# An antibody Fv against 4-carboxymuconolactone decarboxylase

An isoleucine near the N-terminus of this bacterial 4-carboxymuconolactone decarboxylase sits at the centre of the binding site, a greasy knob on a helix otherwise rich in glutamate. The binder is an antibody Fv. Every structure described here, and every gain or loss in binding, is a computational estimate and not a measurement.

Target sequence: MGEKFIEGLEVRKAVLGVEHVERSLNNANDFNMAMQELVTEYCWGEVWTRPGLERRERSLLNLAMITALNRPHELKLHVRGALNNGLSKEEIKEVFLQCAIYCGVPAAIDSFRTAQQVFDEMEENK

Starting Fv: VH: EVQLVESGGGLVQPGGSLRLSCAASGYTFRYSLMNWVRQAPGKGLEWMGWIITRFGSAIYADSVKGRFTFSLDTSKSTAYLQMNSLRAEDTAVYYCARQSLTDDADYWGQGTLVTVSS VL: DIQMTQSPSSLSASVGDRVTITCKASQNTYAFLAWYQQKPGKAPKALIYSANKLYSGVPYRFSGSGSGTDFTLTISSLQPEDFATYYCQQQRKGRSTFGQGTKVEIK

Backbone model:
């Protein structure tokens, strides 16, 4: 575990934000440290670095999958990540409209609400 | 409050070997790179590679790959640079630099001079 | 490896001048670029990380800008202690490359 961990850390920071990632790794404890290292190396270093899909397309997929799994904390992170990867609010809206059909309206409504929170927070920080 | 002290530099003949040490004191970072950087007299900085302190894995710049090896002794908070098959163009001041991967910390030692000549 | 080209190689300026140094990468580095100051006989000192963020203790007259392939270090009002050589360093994918350096001389 080394070169892929560094590549993964680079991608994770670029997508989810430097401050969030640093906090997650610095605050890791004996219970969750292995998960943090696994996520950094295998999720971000092995999968997100593959050719074939760009970072923006991977963000689109993650918004849909996280909506289907009903994970609002992760959704907040990935809405910010999608914006960091160049997705527009309109593109994010289209993802959640698609999710209303294939994942159910209640899940999609929760995702709209969560994304609105992120947009409002970013506007306040301008 | 991190201090890095390089040692082990000196005069060595072409084809010889030398081991440099980089002793760290003060605060330690869980995820950090121990970089080795050299500077030939009157020249710019040349990155030589790093070793990850958490995992002990390393990568090397092409200019030193195969001849130089990085290692760690975590019980002594010390990184090592083993240099083999030394050449005149390896004459330089050798720095170790510890870069945190999870905050804005970047510390350098003062350097140790390695001179390779007959 | 990503090649880093600094401009100019050297410059002379007066105290109080605004100084800019540029660094161009051969490939996209996103924002993984650092700037270092090195005075004669001393180890380099980190100034800027992530293209535009100051390390703690670095005077606010130093600033960085740019992303991708084109980066700039600016000293807004040159001081006598800023006589030094400045290096950019790309850090993408865990591999690093330094620019060739820019020597700043104070008149």
């Amino acid at each position: 575990m080394g070169e892929k961990f560094i590549e993964g850390l680079e991608v994770r920071k670029a997508v989810l934000g430097v401050e969030h990632v640093e906090r997650s790794l610095n605050n890791a404890n004996d219970f969750n440290m292995a998960m943090q290292e696994l996520v950094t190396e295998y999720c971000w270093g092995e999968v997100w670095t593959r050719p074939g899909l760009e970072r923006r397309e991977r963000s689109l997929l993650n918004l849909a999958m996280i909506t289907a799994l009903n994970r609002p904390h992760e959704l907040k992170l990935h809405v910010r990540g999608a914006l960091n990867n160049g997705l527009s609010k309109e593109e994010i809206k289209e993802v959640f409209l698609q999710c209303a059909i294939y994942c159910g309206v209640p899940a999609a409504i929760d995702s709209f609400r969560t994304a609105q929170q992120v947009f409002d927070e970013m506007e306040e920080n301008k | 409050e991190v201090q890095l002290v390089e040692s082990g530099g000196g005069l060595v003949q072409p084809g010889g070997s030398l081991r440099l040490s980089c002793a760290a004191s003060g605060y330690t970072f869980r995820y950090s790179l121990m970089n080795w950087v050299r500077q030939a007299p009157g020249k710019g900085l040349e990155w030589m590679g790093w070793i990850i302190t958490r995992f002990g894995s390393a990568i090397y710049a092409d200019s030193v790959k195969g001849r130089f090896t990085f290692s760690l002794d975590t019980s002594k908070s010390t990184a090592y640079l083993q240099m083999n098959s030394l050449r005149a163009e390896d004459t330089a001041v050798y720095y170790c630099a510890r870069q945190s991967l999870t905050d804005d910390a970047d510390y350098w030692g003062q350097g140790t001079l390695v001179t390779v000549s007959s | 490896d990503i090649q880093m080209t600094q401009s100019p190689s050297s410059l002379s300026a007066s105290v109080g001048d605004r100084v800019t140094i540029t660094c161009k990468a051969s490939q996209n580095t996103y924002a993984f670029l650092a700037w270092y100051q090195q005075k004669p006989g001393k180890a380099p000192k980190a100034l800027i990380y992530s293209a535009n963020k100051l390390y703690s203790g670095v005077p606010y007259r130093f600033s960085g800008s740019g992303s991708g392939t084109d980066f700039t270090l600016t000293i807004s009002s040159l001081q006598p202690e800023d006589f030094a050589t400045y290096y950019c360093q790309q850090q993408r994918k865990g591999r690093s490359t330094f620019g060739q350096g820019t020597k700043v001389e104070i008149k």

Binder residues carry H: or L: for the heavy or light chain, and target residues have no prefix. Numbering runs sequentially along each chain and follows no antibody scheme.

That isoleucine is Ile6, and in the starting model H:Leu33, H:Trp50, H:Ile52 and H:Leu101 surround it. Other heavy-chain side chains reach Phe5, Leu25 and Glu37, while the light chain meets Glu10. Each candidate is built on the best design so far, the reference, and compared with it.

## H:I52V/H:F55E/H:I59L/H:D103T

When these mutations enter the starting design, predicted binding is greatly weakened. In the reference, H:Ile52 lies against Gly2 and Ile6, H:Phe55 against Met1, Phe5 and Glu37, and H:Ile59 against Glu3, all from CDR-H2. H:Asp103 only grazes Glu22.

The candidate has no reliable pose. A carboxylate in a hydrophobic patch beside Glu37 is the obvious suspect, but its effect cannot be separated from the others.

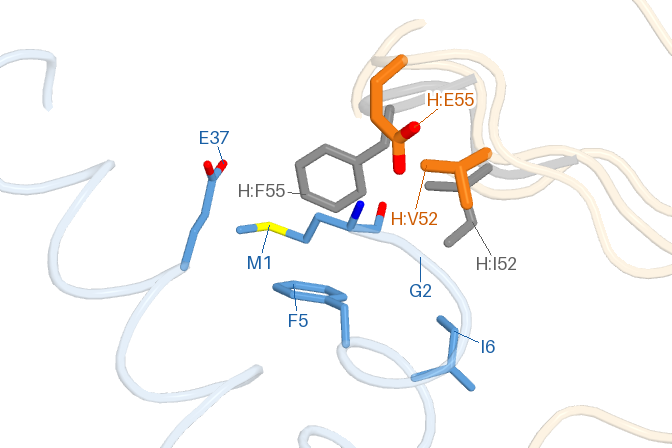
H:F55E and H:I52V laid onto the reference pose near Met1, Phe5, Ile6 and Glu37, with old side chains gray, new ones orange and target residues blue. Here and below, any dashes link polar atoms that lie close in one sampled model; a bond that most other predictions lack is treated as absent in the text.

## H:R30P

The H:R30P variant is expected to associate with the target less readily than the reference. In CDR-H1, H:Arg30 hydrogen-bonds to the backbone of Leu25 and Ala28 and rests against Met33. Proline has no donor to offer those carbonyls and may also bend the loop. Either could account for the loss, though the variant's pose is too uncertain to tell.

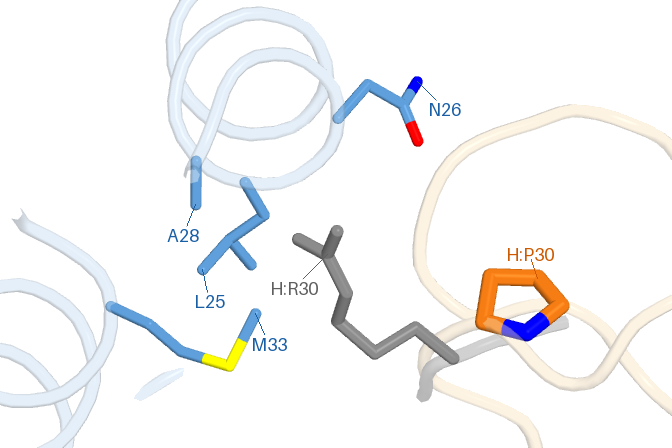
H:R30P beside Leu25, Asn26, Ala28 and Met33.

## H:W50Y

The H:W50Y variant is predicted to bind better, and it becomes the reference. The CDR-H2 tryptophan presses against Ile6, whereas tyrosine only brushes it. Elsewhere, H:Thr102 gains packing against Asn26. Less contact is an odd route to improvement, but perhaps the smaller ring lets the Fv settle more comfortably on the helix.

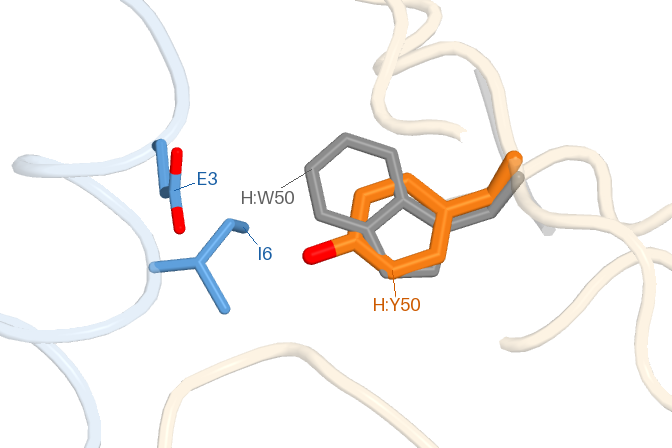
H:W50Y with Glu3 and Ile6.

## H:Y31W/H:I52N/H:F55L/L:K93Q

Computed affinity drops sharply for this candidate, and its binding mode is unresolved. H:Tyr31 in CDR-H1 normally sits against Phe5 and Leu25 and hydrogen-bonds to Glu37, an arrangement the bulkier tryptophan may not reproduce. Asparagine puts a polar group beside Ile6, and leucine removes the ring that covers Met1 and Phe5. L:Lys93 bonds to Glu10 through its backbone, which glutamine could in principle also do. No single mutation can be blamed.

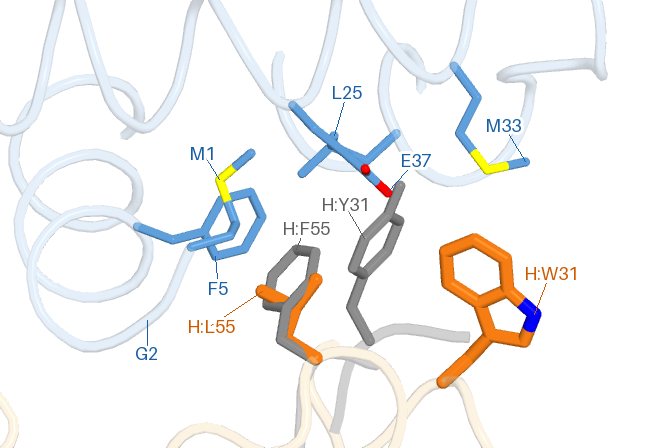
H:Y31W and H:F55L laid onto the reference pose near Phe5, Leu25, Met33 and Glu37.

## H:Y31H/H:T102I/L:F32L/L:G94V

After these mutations, the binder shows a large predicted loss in affinity, and the model cannot place it with confidence. Histidine may be too short to reach Glu37 as H:Tyr31 does. Isoleucine removes the hydroxyl that H:Thr102 offers Asn26, and leucine replaces the L:Phe32 ring lying against Glu10. Valine adds bulk where L:Gly94 skims Ile6 and Glu10. Any of these might contribute.

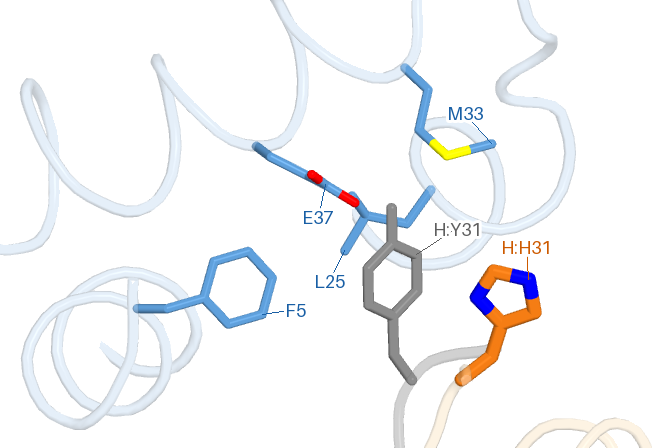
H:Y31H laid onto the reference pose among Phe5, Leu25, Met33 and Glu37.

## H:I52F/H:A58T/H:T102I/L:T29I

With this set in place, modelled binding improves, and the candidate takes over as the reference. H:Phe52 keeps the contacts with Gly2 and Ile6 and extends to Phe5. In CDR-H3, H:Ile102 gives up the side-chain hydrogen bond to Asn26, but retains its backbone bond there and its packing with Leu25 and Asn26. H:58 and L:29 make no lasting contact before or after.

CDR-L3, although unmutated, now forms salt bridges along the acidic helix: L:Arg92 to Glu10, L:Lys93 to Glu7 and L:Arg95 to Glu3. This suggests a small shift in how the Fv sits, and the credit belongs to the whole set.

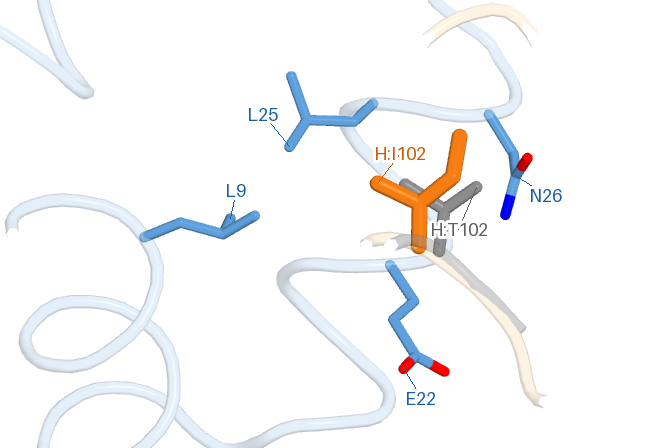
H:T102I with Leu9, Glu22, Leu25 and Asn26.

## H:Y50W

Restoring tryptophan with H:Y50W gives a variant expected to associate far less readily than the reference. H:Tyr50 is by now in proper contact with Ile6, and tryptophan is too, but the salt bridges from L:Lys93 to Glu7 and L:Arg95 to Glu3 disappear. The larger ring may hold the light chain slightly off the helix. Tyrosine is thus preferred in both backgrounds.

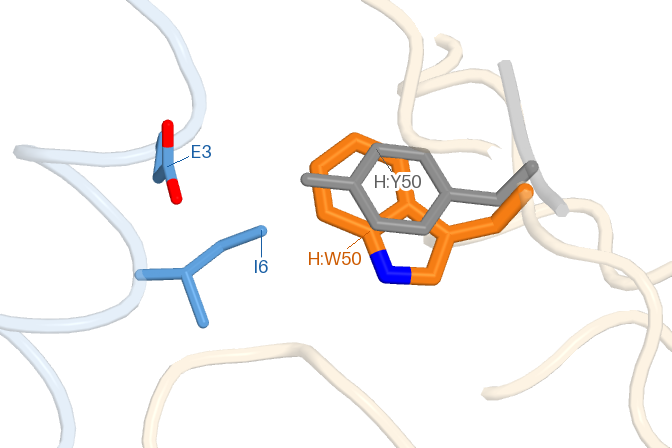
H:Y50W next to Glu3 and Ile6.

## H:L33M

The H:L33M variant is predicted to bind much worse. Both leucine and methionine reach Ile6 from CDR-H1, so the contacts do not explain the loss. Possibly the compact, branched leucine fits a space that the flexible methionine fills poorly.

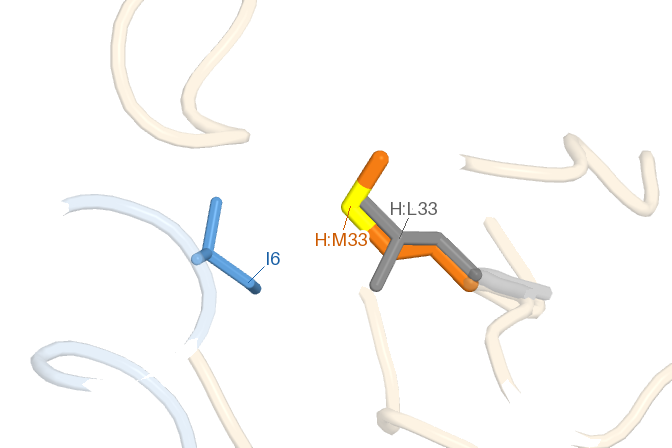
H:L33M beside Ile6.

## H:F55V

With H:F55V, computed affinity goes down. Phenylalanine spans Met1, Phe5 and Glu37, while valine reaches only Met1. H:Leu33 also loses its contact with Ile6, which suggests that the ring helps seat its neighbours as well as covering its own patch.

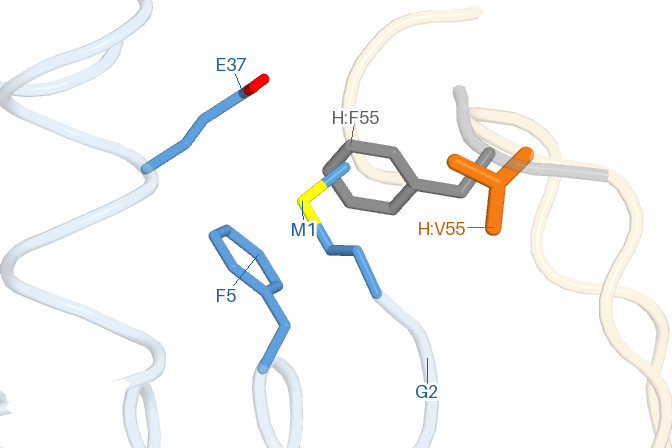
H:F55V with Met1, Gly2, Phe5 and Glu37.

## H:F55L

After H:F55L, the binder shows a steep predicted loss in affinity. Leucine makes only glancing contact with Met1 and Gly2, leaves Phe5 and Glu37 behind, and H:Phe52 slips off Ile6. Since leucine fares worse than the smaller valine, volume alone is not the explanation. The patch seems to suit a flat aromatic face.

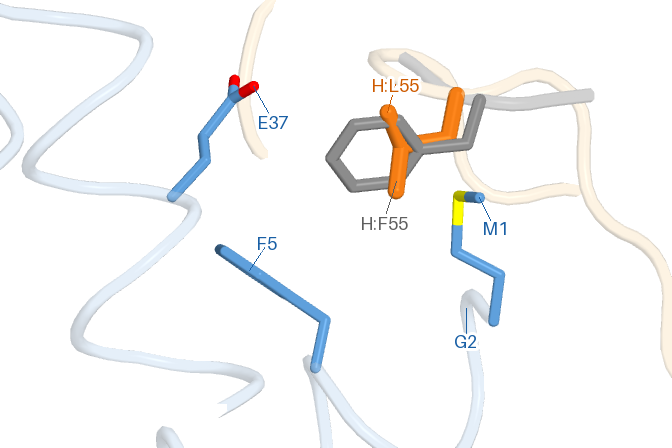
H:F55L with Met1, Gly2, Phe5 and Glu37.

## H:Y31K/H:R54V/H:F55L/L:R92K

When these mutations are introduced, predicted binding is severely weakened, and no dependable pose emerges. H:Tyr31, H:Arg54 and H:Phe55 all touch Glu37 in the reference, so the candidate dismantles that corner at once. Valine cannot replace the arginine's salt bridge, and lysine lacks the tyrosine ring that meets Phe5 and Leu25. L:R92K at least keeps a positive charge for Glu10. H:F55L is very costly alone, so the price of the others is unknown.

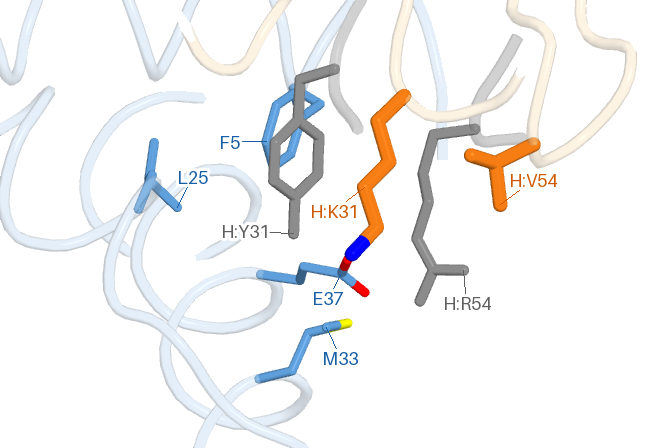
H:Y31K and H:R54V laid onto the reference pose near Phe5, Leu25, Met33 and Glu37.

## H:Y50W/L:F32Y/L:R92Y

This variant is expected to associate less readily than the reference. H:Trp50 still meets Ile6, but neither new tyrosine holds a steady contact, so Glu10 loses both the L:Phe32 packing and the L:Arg92 salt bridge. L:Lys93 also lets go of Glu7 and Glu10.

The drop is milder than for H:Y50W alone, which the contacts leave unexplained. We therefore cannot conclude that either tyrosine is harmful in itself.

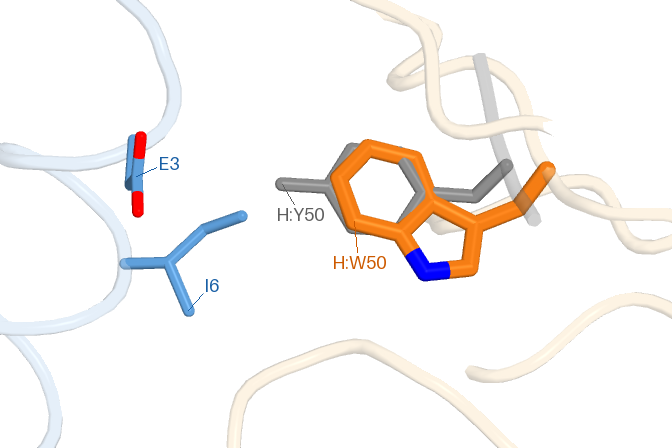
H:Y50W, one of this candidate's mutations, with Glu3 and Ile6.

## H:L101S

The H:L101S variant is predicted to bind far worse, and its position on the target becomes uncertain. In CDR-H3, H:Leu101 nestles against Leu9 while its backbone hydrogen-bonds to Lys13. Serine has the same backbone groups, so the likely cause is the missing hydrophobic side chain, which may also hold the loop in place for that bond.

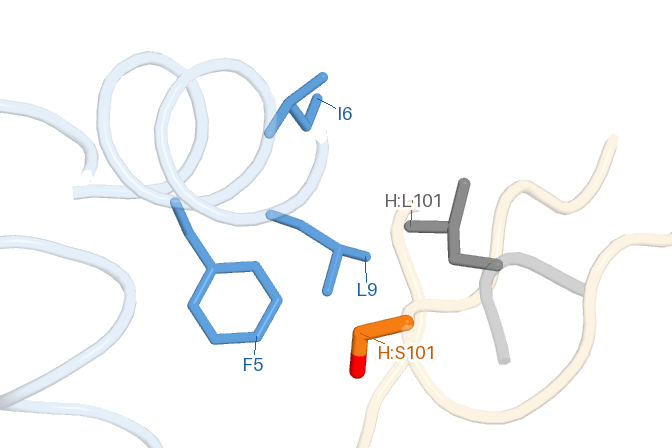
H:L101S near Phe5, Ile6 and Leu9.

## H:F29P/H:Q99F/L:F32L

Computed affinity rises for this candidate, making it the new reference. Neither H:29 nor H:99 contacts the target steadily in either form, and L:Leu32 in CDR-L1 lies against Glu10 as phenylalanine did.

The visible changes are nearby. H:Arg30 adds a hydrogen bond to the Asn26 backbone, and H:Leu101 gains contact with Ile6. H:Ile102 leaves Asn26 and bonds through its backbone to Lys13. The heavy-chain mutations may reshape CDR-H1 and CDR-H3, though none is tested alone. L:F32L, like H:T102I, also appears in an earlier losing set, so a poor combination does not condemn each member.

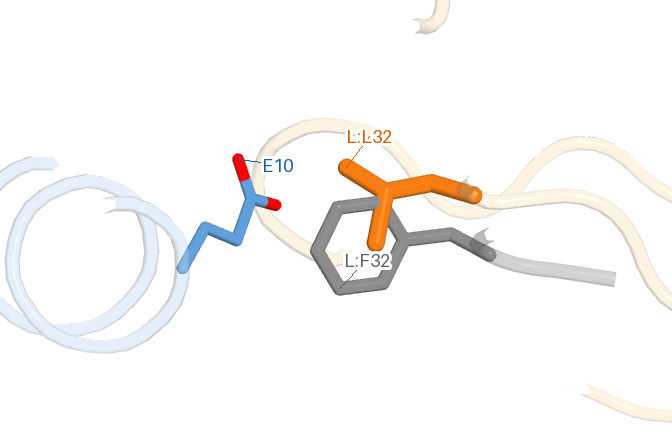
L:F32L beside Glu10.

## The final design

This last reference is the best design overall and is predicted to bind far better than the start, with a confidently modelled interface. It carries H:F29P/H:W50Y/H:I52F/H:A58T/H:Q99F/H:T102I/L:T29I/L:F32L.

Final Fv: VH: EVQLVESGGGLVQPGGSLRLSCAASGYTPRYSLMNWVRQAPGKGLEWMGYIFTRFGSTIYADSVKGRFTFSLDTSKSTAYLQMNSLRAEDTAVYYCARFSLIDDADYWGQGTLVTVSS VL: DIQMTQSPSSLSASVGDRVTITCKASQNIYALLAWYQQKPGKAPKALIYSANKLYSGVPYRFSGSGSGTDFTLTISSLQPEDFATYYCQQQRKGRSTFGQGTKVEIK

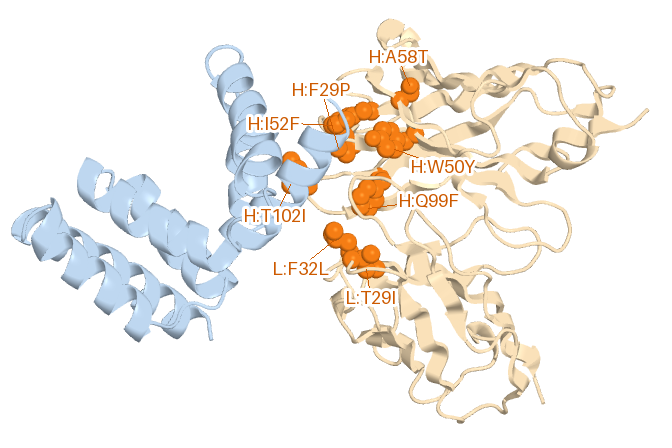
The whole final complex, with the target pale blue, the binder pale orange and side chains that differ from the start as orange spheres.

## What the target wants

The predictions favor a closely fitted hydrophobic collar around Phe5, Ile6 and Leu9: leucine at H:33 and H:101, tyrosine at H:50 and phenylalanine at H:55. The best design adds phenylalanine at H:52 and an isoleucine at H:102 that reaches Leu9, Val21 and Leu25, though both arrive with other mutations.

Around that core, the models favor hydrogen-bond donors and positive charge. H:Arg30 holds the backbone from Leu25 to Ala28, and H:Tyr31 and H:Arg54 engage Glu37. L:Arg92, L:Lys93 and L:Arg95 line Glu3, Glu7 and Glu10, while H:Asp104 pairs with the basic Lys13. Of these, only H:Arg30 is tested alone.

The computed results argue against proline at H:30, methionine at H:33, tryptophan at H:50, valine or leucine at H:55, and serine at H:101. Near Ile6, hydrophobicity alone appears insufficient, and the predictions favor shapes that let the neighbouring contacts form as well.